Exposed aromatic rings interspersed with charged side chains pose a particular problem for a binder, which must cover the nonpolar surface without leaving polar groups buried and unpaired. The largely helical site considered here, on a nucleotidyltransferase domain-containing protein from Bacillales, presented this mixture.

Target sequence: MARTEAEIREMIKQYVNALEREISVKRVILYGSYAKGTATNDSDIDIAVESNDFSDHYLKEWQRLYRYVWKSGADPLLEPRPLLRDSEPFMTEEILKTGKVIYEADKETALPD

Starting binder sequence: MLTKKEKIKIANKIFDEIWSDLEKAEKKYKEDLDKNKDKSADEIKKDIHVPFLEEVQKILTRGNHIAVEEVKKQ

Predicted starting complex, target first:
Amino acid sequence: MARTEAEIREMIKQYVNALEREISVKRVILYGSYAKGTATNDSDIDIAVESNDFSDHYLKEWQRLYRYVWKSGADPLLEPRPLLRDSEPFMTEEILKTGKVIYEADKETALPD
Amino acid sequence: MLTKKEKIKIANKIFDEIWSDLEKAEKKYKEDLDKNKDKSADEIKKDIHVPFLEEVQKILTRGNHIAVEEVKKQ
């Protein structure tokens, strides 16, 4: 069975916690089959990661996002890409239009639990 | 019975190995840009930039799936 939104949100918190050792994450947007409601248990979990800390070397940045799937211990079906507003304005518009924001740093403002 | 550290090591090896494929795709992309400087921004985006990023995504996705399969063999 496909993952629930609650399971994905928990996985993304785990992923972001690990990634934040290196960069600040502004938002994570779920897109693709999970955002459309057509996902199966074999579907990749497509996410776009928004950060102001990405460098211009976005092949390295994109690969780092994949390495952090493994480093965080998240489900390896998680398929991240950087949200590149200036380099990919059309792709950015499509992801924001069709996707669902499942993590946002302002809503996750840190207070000790 | 792989530890998290052993899984990470396997995945990182695969990501190291596909780096040359990513560099080759980037080199082709830069060559395509150089050959097409007289094209409109929309044509470059559609015919050169978008296909390049699709190829990058395919390389990374395939590498990740290979890493998953390699971990399963253990």

The 74-residue minibinder engaged the site through two helices. All structures and outcomes were computational predictions, and none was checked by experiment.

## Candidate 1: E43W, K45Q, L60F

In binder helix 2, E43 had no persistent target contact, K45 grazed target P89, and L60 lay against target W62, Q63 and Y66. The modelled interface improved, and all three substitutions were carried forward. W43 stayed unengaged, Q45 hydrogen-bonded to the target S87 backbone, and F60 kept leucine's partners. A ring may suit those largely aromatic neighbours, but no substitution was isolated.

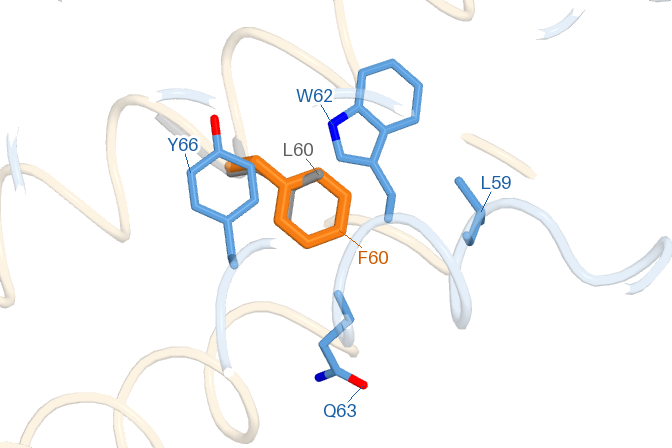
L60F with target L59, W62, Q63 and Y66 (old side chain gray, new orange, target blue). These views use one predicted model apiece and draw its polar contacts as dashes; some don't hold up in repeat predictions, and the text doesn't count them.

## Candidate 2: H49K, L53K, N64I

Binder H49 had contacted target S87, and L53 target Y58 and E88. Further along helix 2, N64 had hydrogen-bonded to target W70, E79 and the P76 backbone. The modelled interface deteriorated sharply, and the binder could not be placed reliably. Isoleucine cannot supply asparagine's side-chain hydrogen bonds, although either new lysine could also have been responsible.

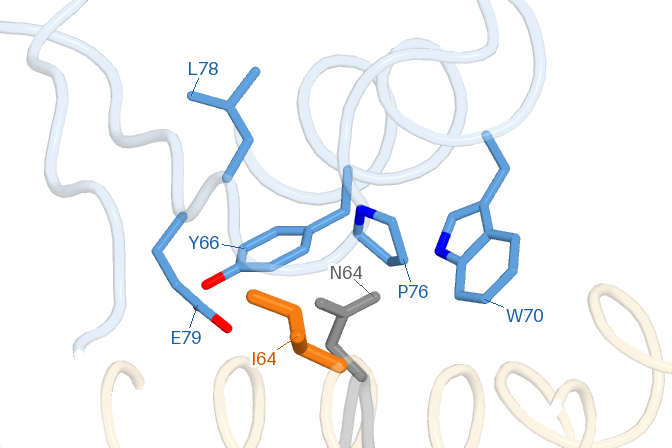
N64I, superimposed on the earlier pose, with target Y66, W70, P76 and E79.

## Candidate 3: K4L

Early in helix 1, binder K4 had hydrogen-bonded to the target K71 backbone. Leucine left the modelled interface essentially unchanged and was not kept. It only brushed target W70, K71 and G73, suggesting that the bond was dispensable.

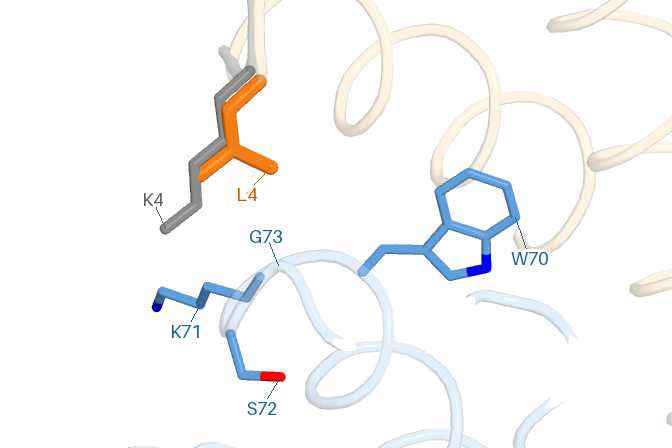
K4L beside target W70, K71 and G73.

## Candidate 4: L53F

Binder L53, in helix 2, had rested against target Y58 and E88. With phenylalanine the modelled interface improved, making this the best design so far. F53 retained both partners and also reached target W62 and S87, so the larger ring probably filled the space more completely. Elsewhere, binder E26 gained a hydrogen bond to target Y58, while binder H49 lost its bond to the S87 backbone.

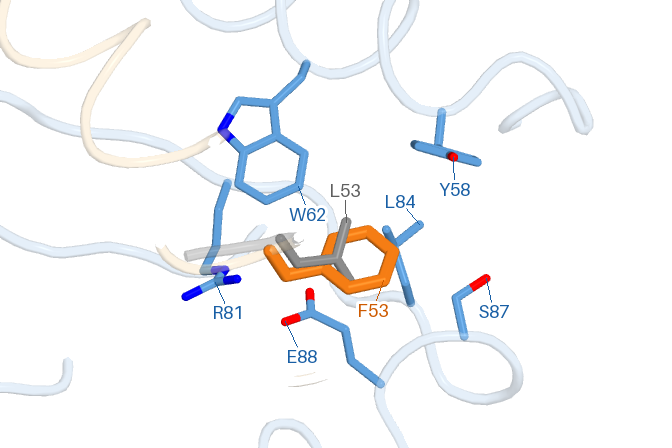
L53F among target Y58, W62, S87 and E88.

## Candidate 5: E26K

Besides bonding to target Y58, E26 in binder helix 1 had touched target L59. The modelled interface held steady under the charge reversal, which was not adopted. K26 merely skimmed L59, implying that the recently gained hydrogen bond contributed little.

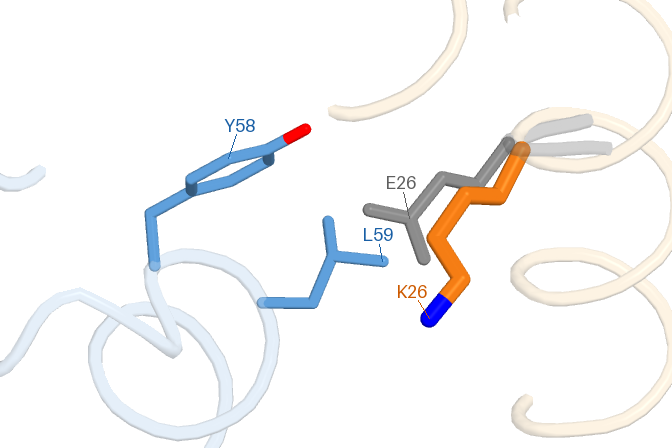
E26K near target Y58 and L59.

## Candidate 6: K7R, A67P, V71Y

Binder K7 in helix 1, and A67 and V71 in helix 2, had converged on target W70. The modelled interface deteriorated greatly. R7 and P67 still met the indole, but Y71 had no stable partner, and binder F15 lost W70 too. Proline may have distorted the helix, or tyrosine may have been too bulky.

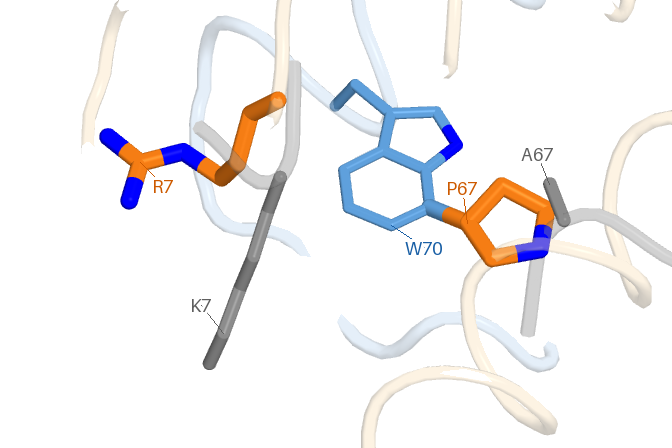
K7R and A67P around target W70.

## Candidate 7: K4L, E26K, T61S

Binder K4, E26 and T61 had hydrogen-bonded to the target's K71 backbone, Y58 and E79, respectively. The modelled interface was comparable to that of the best design so far, which was retained. The first two bonds disappeared, while S61 kept the third and binder H65 added one to E79. The bonds at positions 4 and 26 appeared expendable even together.

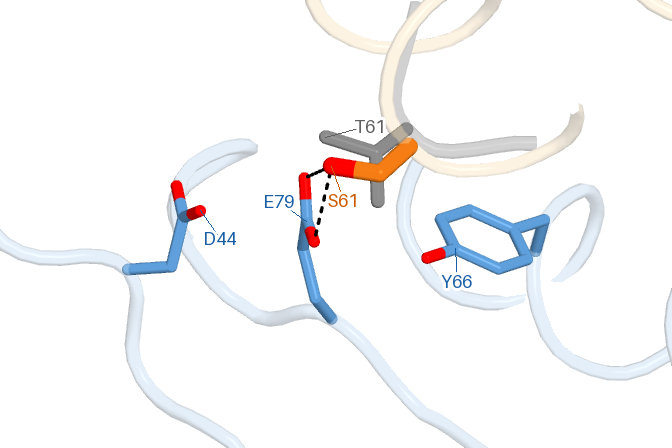
T61S with target D44, Y66 and E79.

## Candidate 8: K4L

Binder K4, the partner of the target K71 backbone, was again replaced alone. The modelled interface showed no appreciable change, and lysine stayed. Leucine's glancing contacts with target W70, K71 and G73 recurred, consistent with a peripheral position.

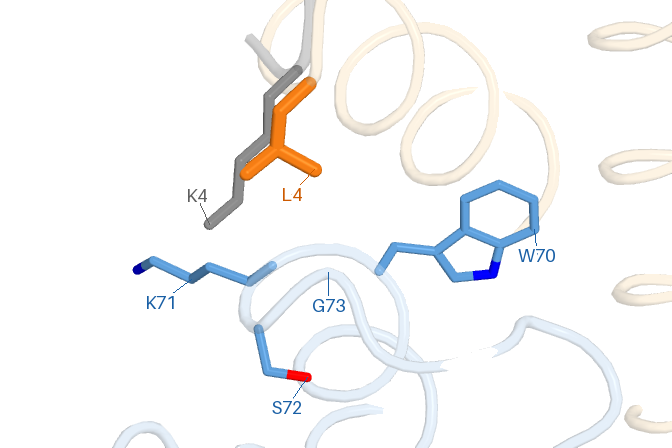
K4L with target W70, K71, S72 and G73.

## Candidate 9: T61S

Binder T61, in helix 2, had both leaned on and hydrogen-bonded to target E79. The modelled interface remained level, and serine was not adopted. Its hydroxyl preserved the bond, and binder H65 again engaged E79, so threonine's methyl group seemed unnecessary.

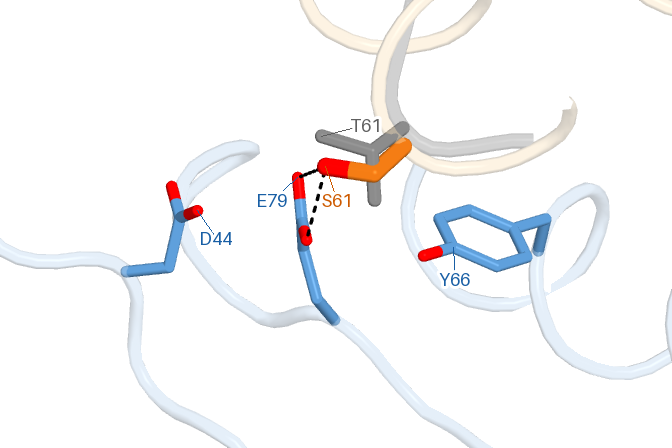
T61S beside target D44, Y66 and E79.

## Candidate 10: Y29M, Q57S, A67L

Binder Y29 had grazed target Y58, Q57 had touched target W62 and hydrogen-bonded to Y66, and A67 had adjoined target W70. Here the modelled interface deteriorated. The new residues kept these contacts except the Y66 bond, but binder K7 and I8 lost W70. Serine was probably too short to reach Y66, and leucine may have crowded helix 1; their effects were not separated.

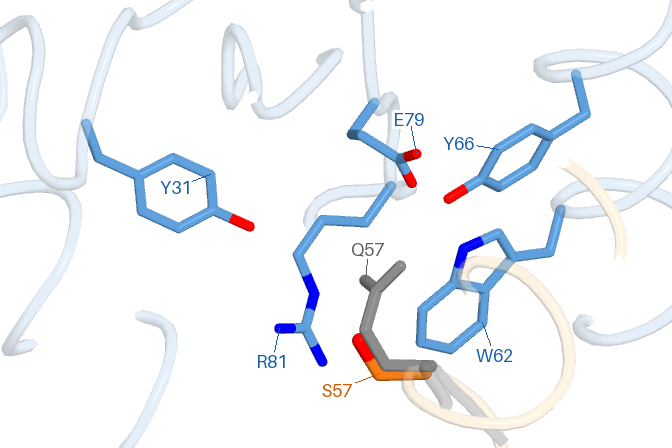
Q57S with target W62, Y66, E79 and R81.

## Candidate 11: A11V, N12E, V56E

Binder A11 had contacted target W70, N12 target R67, and V56 target L59 and W62. A large deterioration of the modelled interface followed, despite a new salt bridge between E12 and R67. E56 hydrogen-bonded to target Y58 but sat near the like charge of target E88. V11 kept W70, whereas binder K7, I8 and F15 lost it. Charge repulsion and crowding at the indole were both plausible causes.

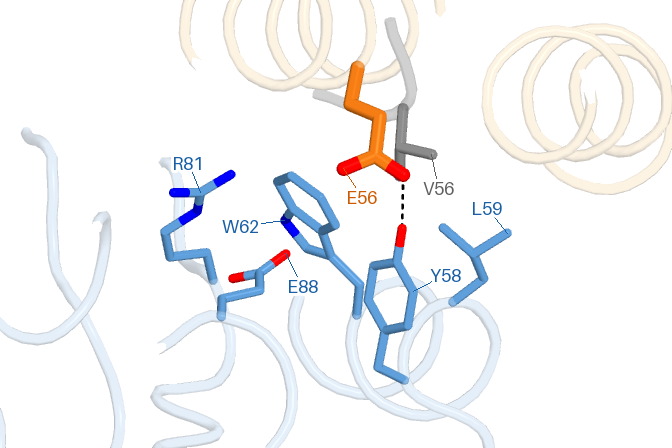
V56E among target Y58, L59, W62 and E88.

## Candidate 12: L22D

In helix 1, binder L22 had made a hydrophobic contact with target L59. The modelled interface deteriorated severely with this single substitution. D22 still touched L59, while binder E26 shifted its hydrogen bond to the target Y58 backbone. Holding a carboxylate against a nonpolar side chain probably cost hydration without providing a polar partner.

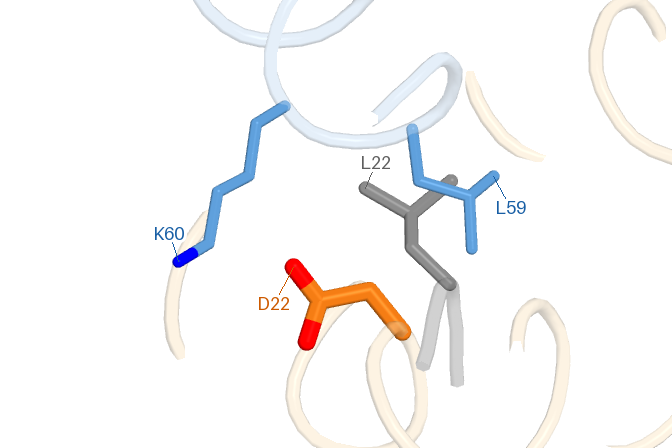
L22D with target L59 and K60, the old binder superimposed on the new pose.

## Candidate 13: F15V, L22V, E26W

Binder F15 had spanned target Y66, R67 and W70, while L22 and E26 had met target L59, with E26 also bonding to Y58. These helix 1 substitutions made the modelled interface deteriorate markedly. V15 contacted only target Q63, and V22 and W26 stayed on L59 without the Y58 bond. Two short, β-branched valines may have reduced both surface coverage and helix stability, though tryptophan's role was unresolved.

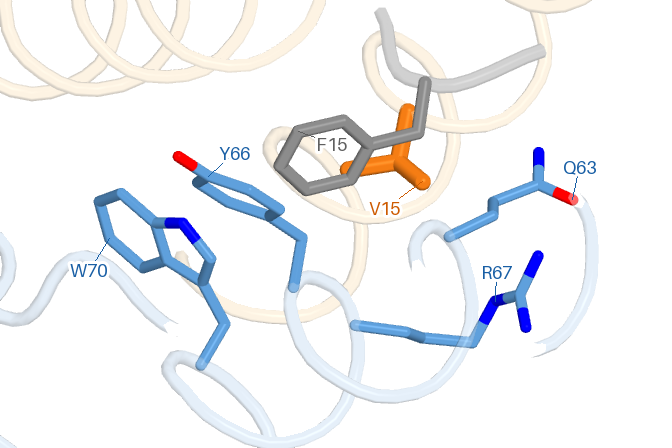
F15V with target Q63, Y66, R67 and W70.

## Candidate 14: V50D

Binder V50, in helix 2, had no lasting target contact. The modelled interface was little affected, and valine was retained. D50 brushed target F90, and binder Q45 regained its bond to the target S87 backbone. Unlike at position 22, the carboxylate could presumably remain solvated.

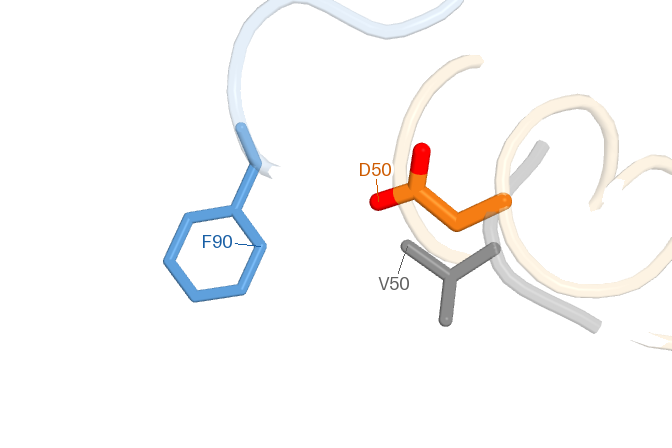
V50D near target F90.

## Candidate 15: K4I, F52V, F60L

Binder K4 had bonded to the target K71 backbone, F52 had met target Y58, and F60 target W62, Q63 and Y66. The modelled interface deteriorated steeply. I4 grazed target G73, V52 switched to target L59, and L60 kept the same partners. Since position 4 had tolerated leucine, losing one or both aromatic rings was the likelier cause.

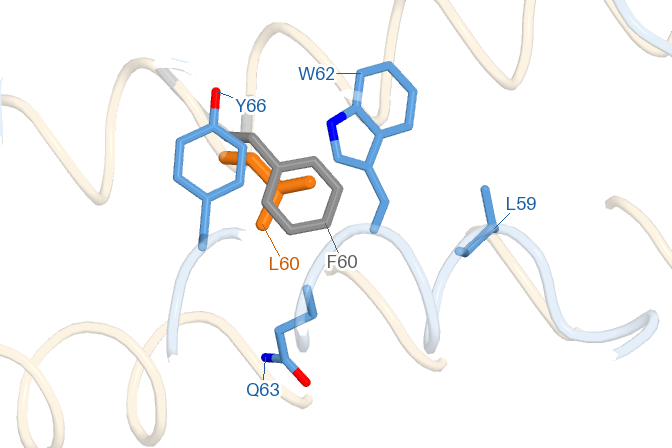
F60L among target L59, W62, Q63 and Y66.

## Candidate 16: Y29S

Binder Y29, in helix 1, had only just reached target Y58. Serine made no notable difference to the modelled interface and was not kept. S29 had no regular partner, and binder K46 picked up target F90. The tyrosine ring apparently added little at this edge.

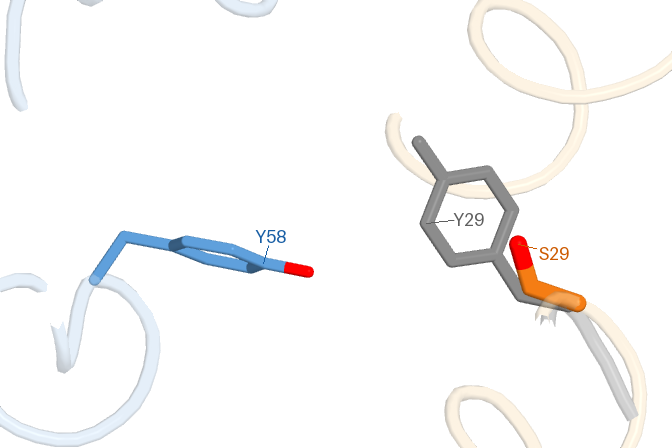
Y29S near target Y58.

## Candidate 17: F15L

Binder F15 had lain across target Y66, R67 and W70, with a backbone hydrogen bond to target Q63. The modelled interface stayed much the same, and phenylalanine remained. Of these contacts L15 lost only W70, although binder K7 also left W70 and N12 left R67. A sizeable aliphatic side chain therefore seemed sufficient.

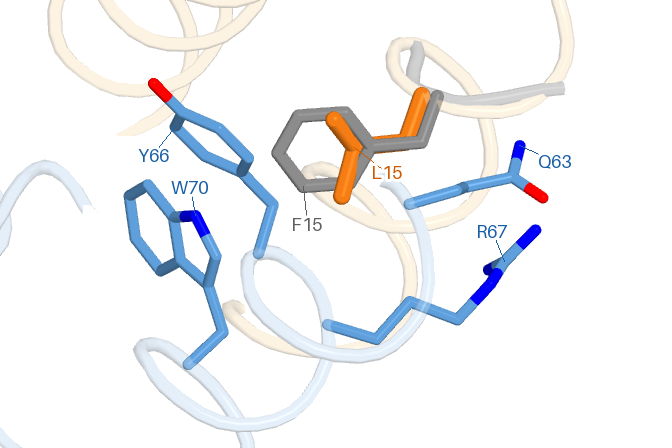
F15L beside target Q63, Y66, R67 and W70.

## Candidate 18: F52Y

Binder F52, in helix 2, had rested on target Y58. The modelled interface was effectively unaltered, so the substitution was not carried forward. Y52 preserved the contact and added a hydrogen bond to Y58, which may simply have replaced bonds to water.

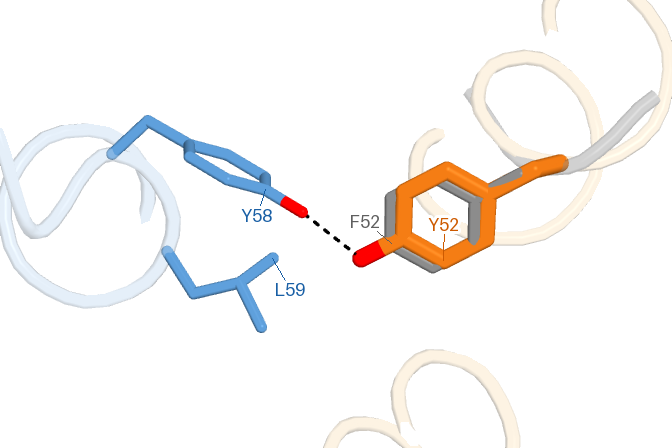
F52Y with target Y58 and L59.

## Overall best design

Candidate 4, carrying E43W, K45Q, L53F and L60F, was the best overall. Its interface was confidently modelled and improved on that of the starting design.

Final sequence: MLTKKEKIKIANKIFDEIWSDLEKAEKKYKEDLDKNKDKSADWIQKDIHVPFFEEVQKIFTRGNHIAVEEVKKQ

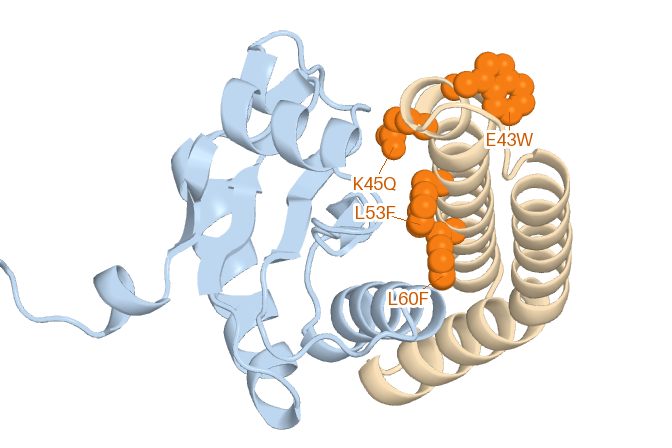
The final complex, with the target pale blue, the binder pale orange and side chains differing from the start as orange spheres.

The predictions favored broad nonpolar coverage of target Y58, L59, W62, Y66 and W70. On the binder, the clearest evidence supported phenylalanine over leucine at 53 and leucine over aspartate at 22. Position 15 accepted phenylalanine or leucine, and 52 phenylalanine or tyrosine. Combined substitutions pointed less firmly to phenylalanine at 60, valine at 56, hydrogen-bonding amides at 57 and 64, and compact residues at 11, 67 and 71 around target W70. Either threonine or serine at 61 paired with target E79, and binder positions 4, 26, 29 and 50 tolerated the single substitutions tried. The models argued against a carboxylate facing target L59 and, more tentatively, against one at 56 near target E88, proline within helix 2, and added bulk around target W70.